Scientist: How does a small helical binder grip a surface where lysines and an arginine lie among exposed hydrophobic side chains? It has to accommodate charge and grease side by side. The target is ribosomal protein L7Ae from Pseudoramibacter alactolyticus.

The target sequence is: MNQFGLSAESFTAAPKVVGMKQTLKKLASGEMDRVVLSRDCDEGIALQVKEACAAANVPCVTAGSKKDLGRACGIERPAAVVGFVKAAELSPSEDH

The starting binder, with 82 residues, is: SRREYREYFRRLIAALLGLEDDEAARLEIMDILRDYMDGEIESEELVIKVVMDVFDDEEKLRRAREILREIFAVFRRMNGRQ

Predicted starting complex, target first:
């Protein structure tokens, strides 16, 4: 288990979005499984993400630096926020 | 002068942020730009890609791209060549 509560392989392969706006969007649509915030992200970003997670009853874990989180995601930049998306499309939820 | 470049640079950033009414989007764009200015993102192409992903309106995207290219040009001049 890495510091984000996932195995390194699961973290890399898991469906995710990077960034505050995409994370907030998926939270609002009920598609979010879990959110990871960096410890050093902007306070305004952290506040809005934590509030959205609480409203959606989605776990929000604060772990690592922006650089650590970017590295863990395999991207060439720091990441303030990463949202792990539910395993969508197992069944058509909107058919009703 | 350098003061004029810095003032113009600030105006370009304000113009970019002003394209977006969403406070969350503005916070994210500023966070990305800080990472760029601090050297944490070296690729201008990556900055464009990441900032463009924040906008979801085609007209805003076109204007944002134009402003970003000018931001990069000014930033390079302020740093003496880059």
């Amino acid at each position: 288990m890495n510091q984000f509560g996932l195995s390194a392989e699961s973290f890399t392969a898991a469906p995710k979005v990077v960034g505050m706006k995409q994370t907030l969007k998926k939270l609002a649509s009920g598609e979010m499984d879990r959110v990871v915030l960096s410890r050093d992200c902007d306070e305004g970003i952290a506040l809005q993400v934590k509030e959205a997670c609480a409203a959606a009853n989605v776990p929000c874990v604060t772990a690592g630096s922006k650089k650590d989180l970017g590295r863990a995601c395999g991207i060439e930049r720091p990441a303030a926020v990463v949202g792990f998306v539910k395993a969508a499309e197992l069944s058509p939820s909107e058919d009703h | 002068s350098r003061r004029e470049y810095r003032e113009y640079f600030r105006r370009l950033i304000a113009a970019l942020l002003g394209l977006e009414d969403d406070e969350a989007a503005r916070l994210e764009i500023m966070d990305i730009l800080r990472d760029y200015m601090d050297g944490e993102i070296e690729s201008e192409e990556l900055v464009i890609k990441v900032v463009m992903d924040v906008f979801d309106d085609e007209e805003k995207l076109r204007r944002a791209r134009e402003i970003l290219r000018e931001i990069f040009a000014v930033f390079r001049r302020m740093n003496g060549r880059q």

Colleague: Every structure and every shift in binding here comes from computation, and none from measurement. Each mutant is compared with the parent, meaning the best design so far.

Scientist: What does D31Q+L46F do? The binder's D31, in helix 2, lies against target I45 and forms a salt bridge with K66. Its L46, in helix 3, touches target E76.

Colleague: This mutant is far inferior by the score, and no reliable bound arrangement emerges. Glutamine gives up the charge facing K66 and phenylalanine adds bulk, but their effects cannot be separated here.

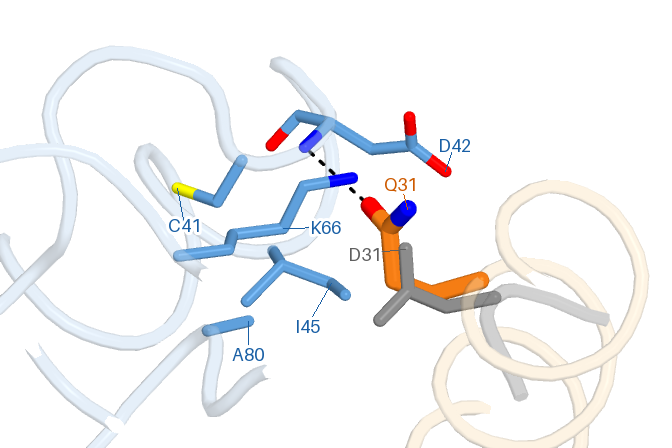
D31Q near target D42, I45 and K66, with the old side chain in gray, the new one in orange and target residues in blue. Here and below, any dashes link polar atoms that lie close in one sampled model; the discussion ignores those that don't recur across predictions.

Scientist: And A24F+L46Y? The binder's A24 rests against target M20, and L46 against target E76.

Colleague: The modelled interaction gets much weaker, with no dependable placement of the binder. Two aromatic rings may need more room than the site offers, though either could be responsible.

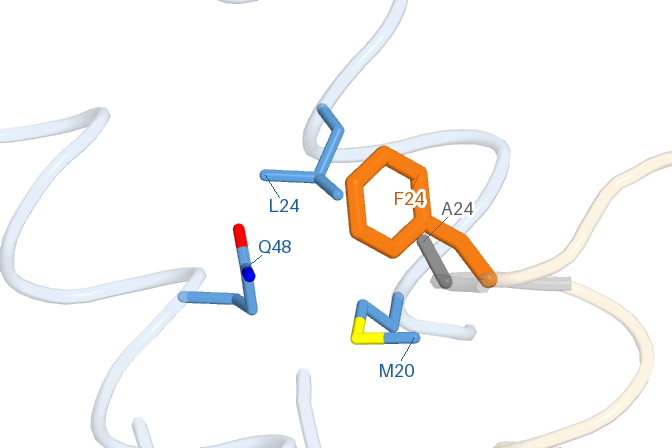
A24F with target M20, L24 and Q48.

Scientist: Consider E28D+D35V. Binder E28 contacts target G19 and M20 and hydrogen-bonds to the backbone of M20 and K21. Binder D35 pairs with target K66 and touches P78.

Colleague: The pair is predicted to weaken binding. D28 keeps the glutamate's contacts, while V35 keeps P78 but cannot bridge to K66. Binder A24 gains target K21, while binder L46 loses E76 and binder D56 loses its salt bridge to K21. The missing charge at 35 is a plausible cause, but the shorter acid at 28 could contribute.

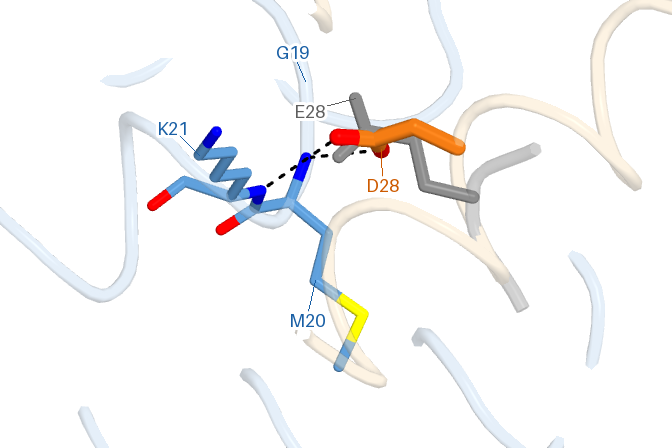
E28D with target G19, M20 and K21.

Scientist: What about F75Y, in the binder's helix 4? F75 makes no lasting contact with the target.

Colleague: It is inferior by the score. Tyrosine stays clear of the target too, so the contacts offer no explanation. The hydroxyl might disturb the binder's own packing.

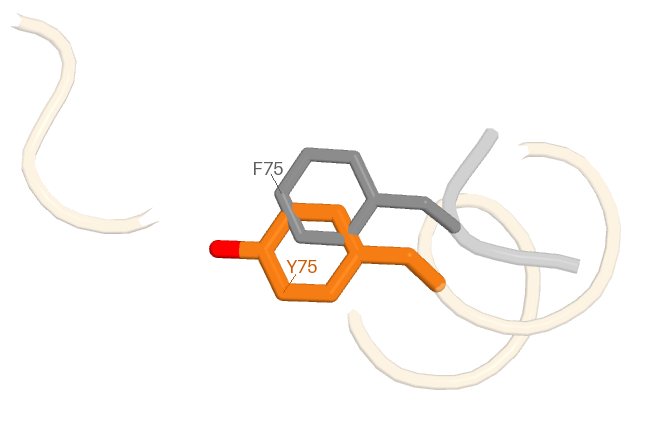
F75Y, with no target residue near enough to draw.

Scientist: How does V54I+L61K fare? Binder V54 makes a backbone hydrogen bond to target K21, and L61 in helix 4 has no regular target partner.

Colleague: The modelled interaction gets stronger, so this mutant becomes the parent. I54 only grazes target K21, K61 has no regular partner either, and binder D56 loses its bridge to K21. The contacts do not account for the gain, and neither change can take the credit alone.

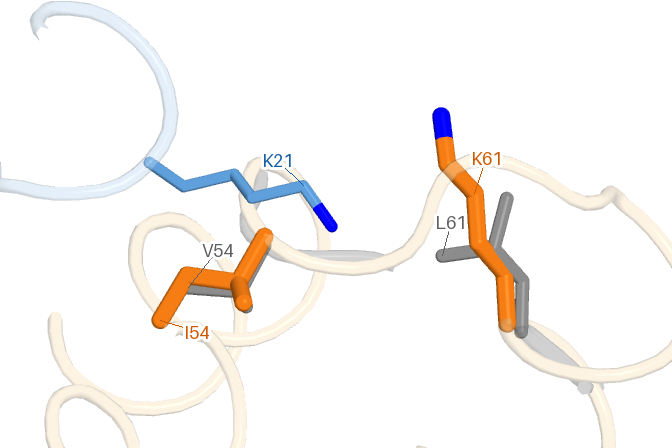
V54I and L61K with target K21.

Scientist: With those carried forward, what does E40R do? E40, in a binder loop, forms a salt bridge with target K67 and touches P78.

Colleague: Binding is predicted to weaken. Arginine still meets P78, but it loses the K67 bridge and brings a positive charge close to target K66. That likely costs more than is recovered by binder D56 pairing with target K21 again.

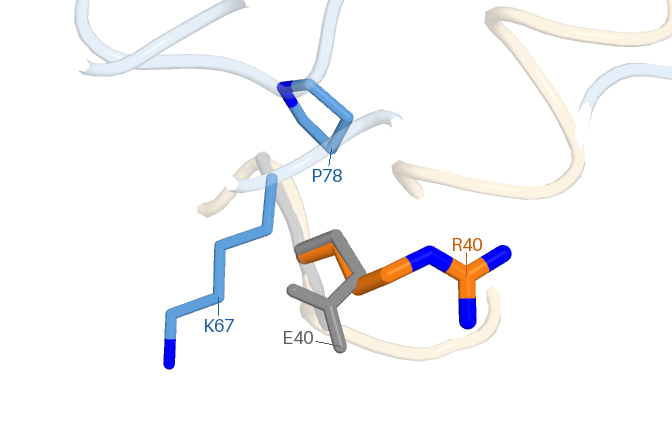
E40R with target K67 and P78.

Scientist: And D22S? The binder's D22, also in a loop, just brushes target K21.

Colleague: By the score, it is inferior to the parent. Serine has no persistent target contact, although the bridge from binder D56 to K21 returns. An acid near that lysine may help even without a close pairing.

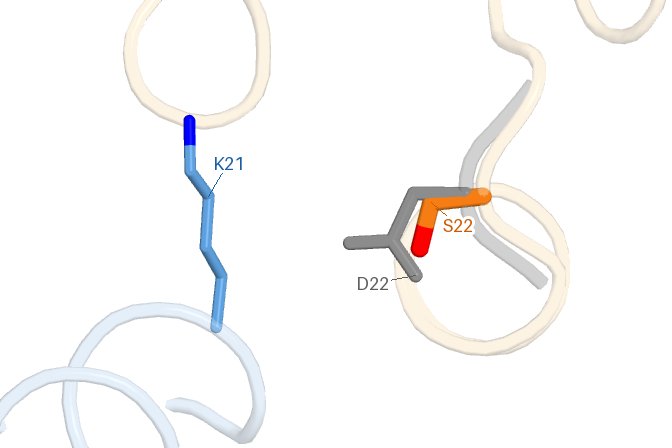
D22S with target K21.

Scientist: What happens with E4A? E4 is in the binder's helix 1 and has no consistent contact with the target.

Colleague: The modelled interaction is essentially unchanged, and the parent stays. Alanine makes no consistent contact either, so this position seems to matter little to the interface.

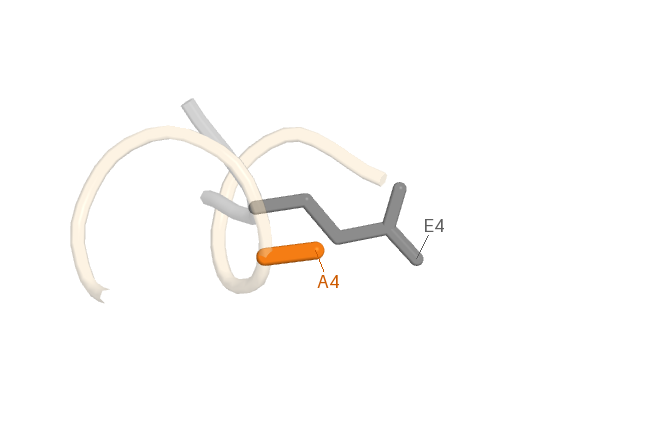
E4A, with no target residue within drawing range.

Scientist: Suppose the binder takes D22F, replacing the acid that skims target K21 with a ring.

Colleague: That is predicted to weaken binding. F22 only skims K21 as well. Binder I54 gains contact with target K21 and a backbone hydrogen bond to target Q22, and binder D56 pairs with target K25, but binder A24 loses M20. Since serine and phenylalanine both fall short, the lost negative charge is a reasonable suspect.

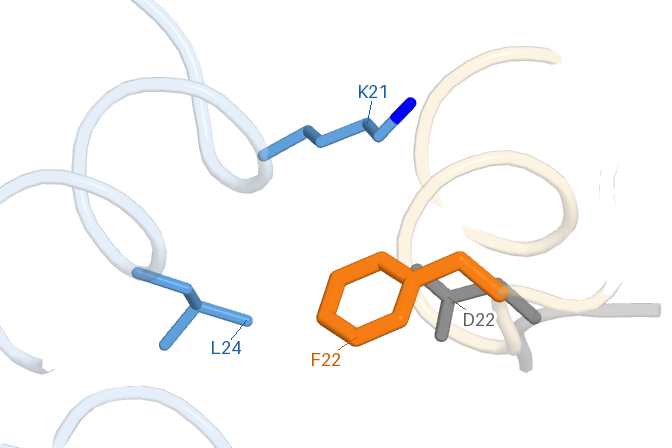
D22F with target K21 and L24.

Scientist: Take A24V+D31I. Binder A24 meets target M20, while D31 meets target I45 and pairs with K66.

Colleague: The mutant is greatly inferior by the score, and its position on the target is uncertain. Valine may crowd M20, and isoleucine cannot pair with a lysine. Both are also branched close to the backbone, which suits a helix less well. The blame could lie with either.

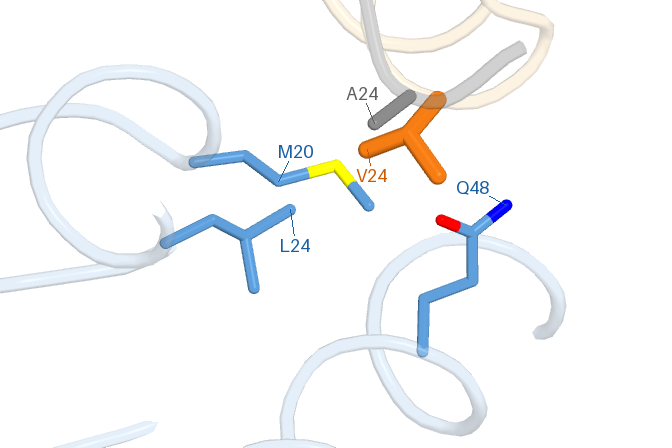
A24V laid onto the parent's pose, with target M20, L24 and Q48.

Scientist: What about A24K alone, at the binder's contact with target M20?

Colleague: The modelled interaction gets far weaker, and no trustworthy complex results. This isolates position 24. Phenylalanine, valine and lysine all appear in mutants without a reliable pose, which suggests room for only a small side chain, though lysine's charge may also count.

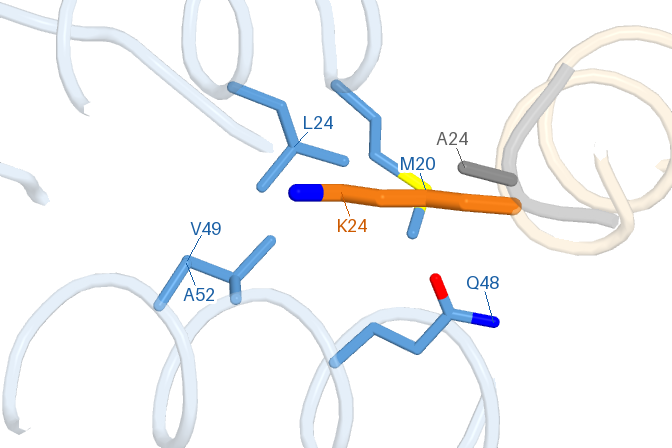
A24K laid onto the parent's pose, with target M20, L24, Q48, V49 and A52.

Scientist: And D31Y by itself, replacing the binder acid that touches target I45 and K66?

Colleague: It is predicted to weaken binding sharply, leaving the binder without a credible placement. Tyrosine removes the charge facing K66 and probably cannot fit where the compact aspartate sits.

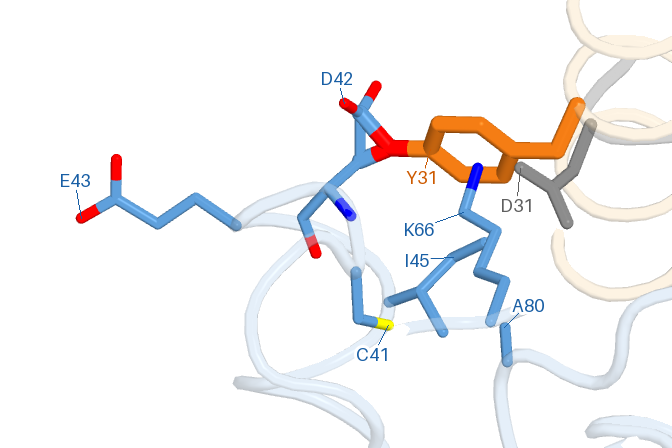
D31Y with target D42, E43, I45 and K66.

Scientist: How about E40I? Binder E40 has its bridge to target K67 and its contact with P78.

Colleague: This one is inferior by a wide margin on the score. Isoleucine loses the bridge and hardly reaches P78. Binder I41 shifts from target R77 to P78, binder D35 loses P78, and binder L46 loses E76, though D56 regains target K21. The glutamate seems to help position this whole edge of the interface.

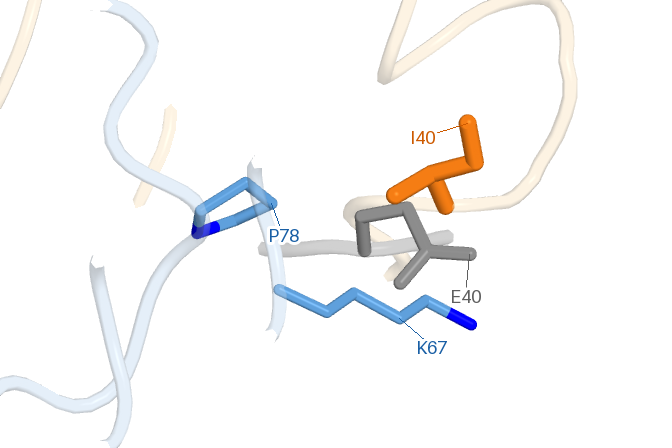
E40I with target K67 and P78.

Scientist: What comes of D31Q+E40D? The original binder acids pair with target K66 and K67, and touch I45 and P78, respectively.

Colleague: The modelled interaction gets weaker. D40 keeps both K67 and P78, and binder D56 regains target K21. Q31 keeps I45 but loses the K66 bridge, the likelier cost, although the shorter acid at 40 may share it. Because glutamine still allows a defined complex here, the larger drop with D31Q+L46F may owe something to the phenylalanine.

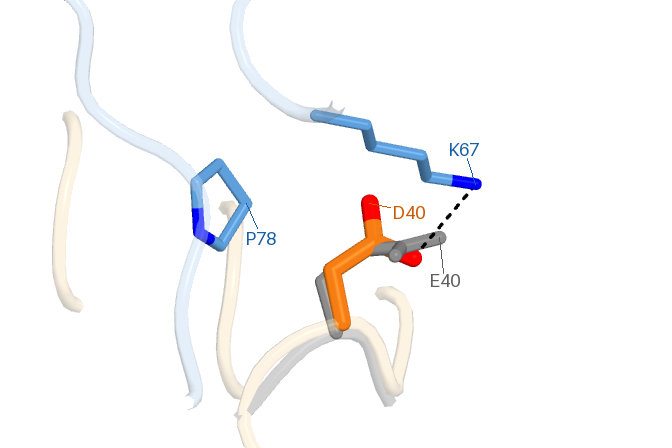
E40D with target K67 and P78.

Scientist: Consider E28R+V50T. Binder E28 touches target G19 and M20 and bonds to the backbone of M20 and K21. Binder V50 lies against target R77.

Colleague: A large loss of binding is predicted, with no convincing pose. Backbone NH groups near the start of a helix suit an acid, and arginine cannot accept their hydrogen bonds. Threonine also makes the R77 contact more polar, so the reversed charge is only the leading suspect.

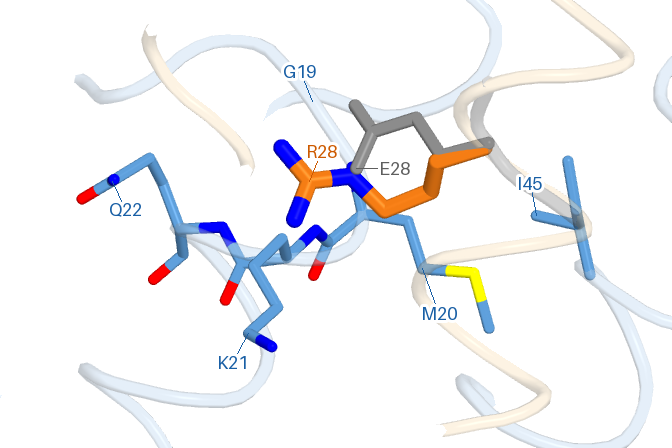
E28R laid onto the parent's pose, with target G19, M20, K21, Q22 and I45.

Scientist: And I32M, in the binder's helix 2? I32 makes only glancing contact with target R77.

Colleague: By the score, it is far inferior. Methionine makes fuller contact with R77, and binder I41 gains target P78, so the contacts do not explain the drop. Perhaps isoleucine supports the binder's own packing in a way that flexible methionine cannot.

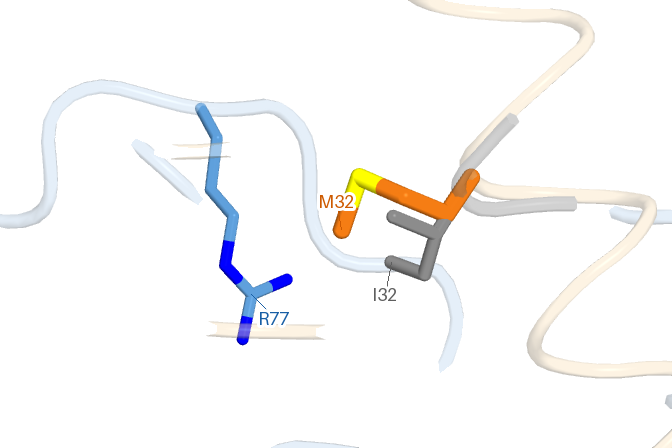
I32M with target R77.

Scientist: What does G18E+D35S do? Binder G18, in helix 1, has no stable target partner, while D35 pairs with target K66 and touches P78.

Colleague: Together they are predicted to weaken binding. E18 finds no stable partner, and S35 keeps P78 without the K66 bridge. Binder L27 gains target I45, while binder L46 loses E76. The losses at K66 and E76 echo the mutant with valine at 35, which points to a role for that acid, though neither mutant isolates it.

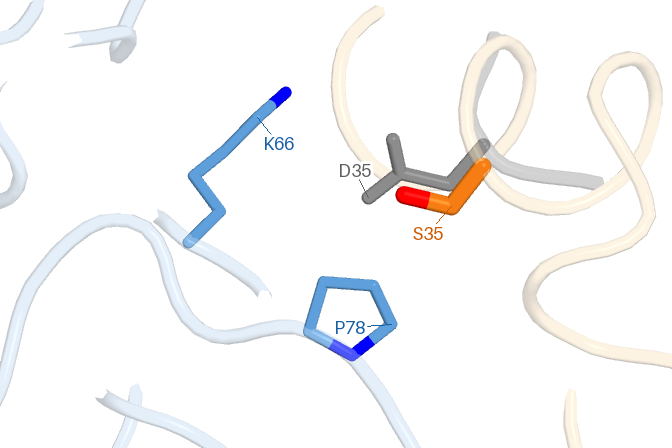
D35S with target K66 and P78.

Scientist: How does A25G fare? The binder's A25, in helix 2, lightly touches target K21.

Colleague: It is superior by the score and becomes the parent. Glycine's own contact with K21 stays faint, but binder D22 now lies against that lysine and binder E23 hydrogen-bonds to target Q48. Removing the methyl group may let the start of the helix settle closer.

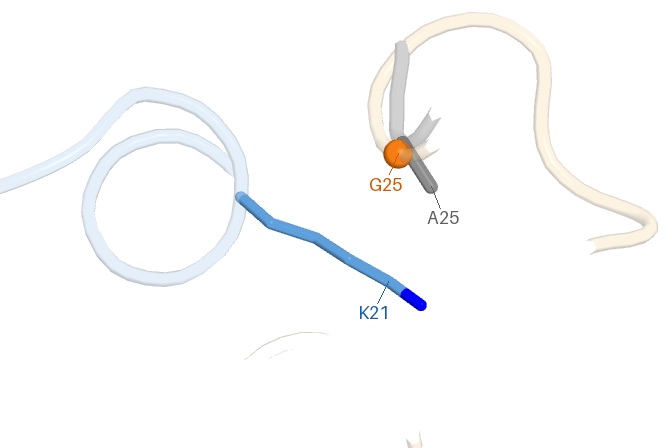
A25G with target K21.

Scientist: Which design is best overall?

Colleague: The one carrying V54I+L61K+A25G. It is predicted to bind more strongly than the start, and its interface is modelled with confidence.

Its sequence is: SRREYREYFRRLIAALLGLEDDEAGRLEIMDILRDYMDGEIESEELVIKVVMDIFDDEEKKRRAREILREIFAVFRRMNGRQ

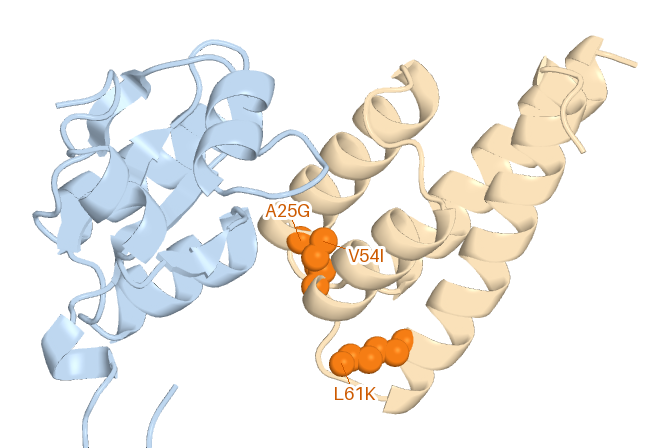
The whole final complex, with the target in pale blue, the binder in pale orange and side chains that differ from the start as orange spheres.

Scientist: So what does this target want from a binder?

Colleague: The predictions favor an acidic helix 2 and adjoining loops. Binder D31 and D35 pair with target K66, E40 pairs with K67, and E28 bonds to the backbone of M20 and K21. Binder E20 and D22 also meet target K21. Two further polar contacts, not probed by any mutant, join binder R34 to target D42 and binder E23 to target Q48.

Nonpolar side chains supply the rest. Binder A24 and L27 cover target M20, I41 and V50 lie along R77, and L46 meets E76. The predictions favor small residues at binder positions 24 and 25, and keeping I32 and F75. Isoleucine at 54 and lysine at 61 are supported only as a pair.

They argue against removing or reversing the acids that face the target's lysines, against bulk at binder positions 24 and 31, and, less certainly, against aromatic rings at 46. Added contact alone does not mean stronger predicted binding.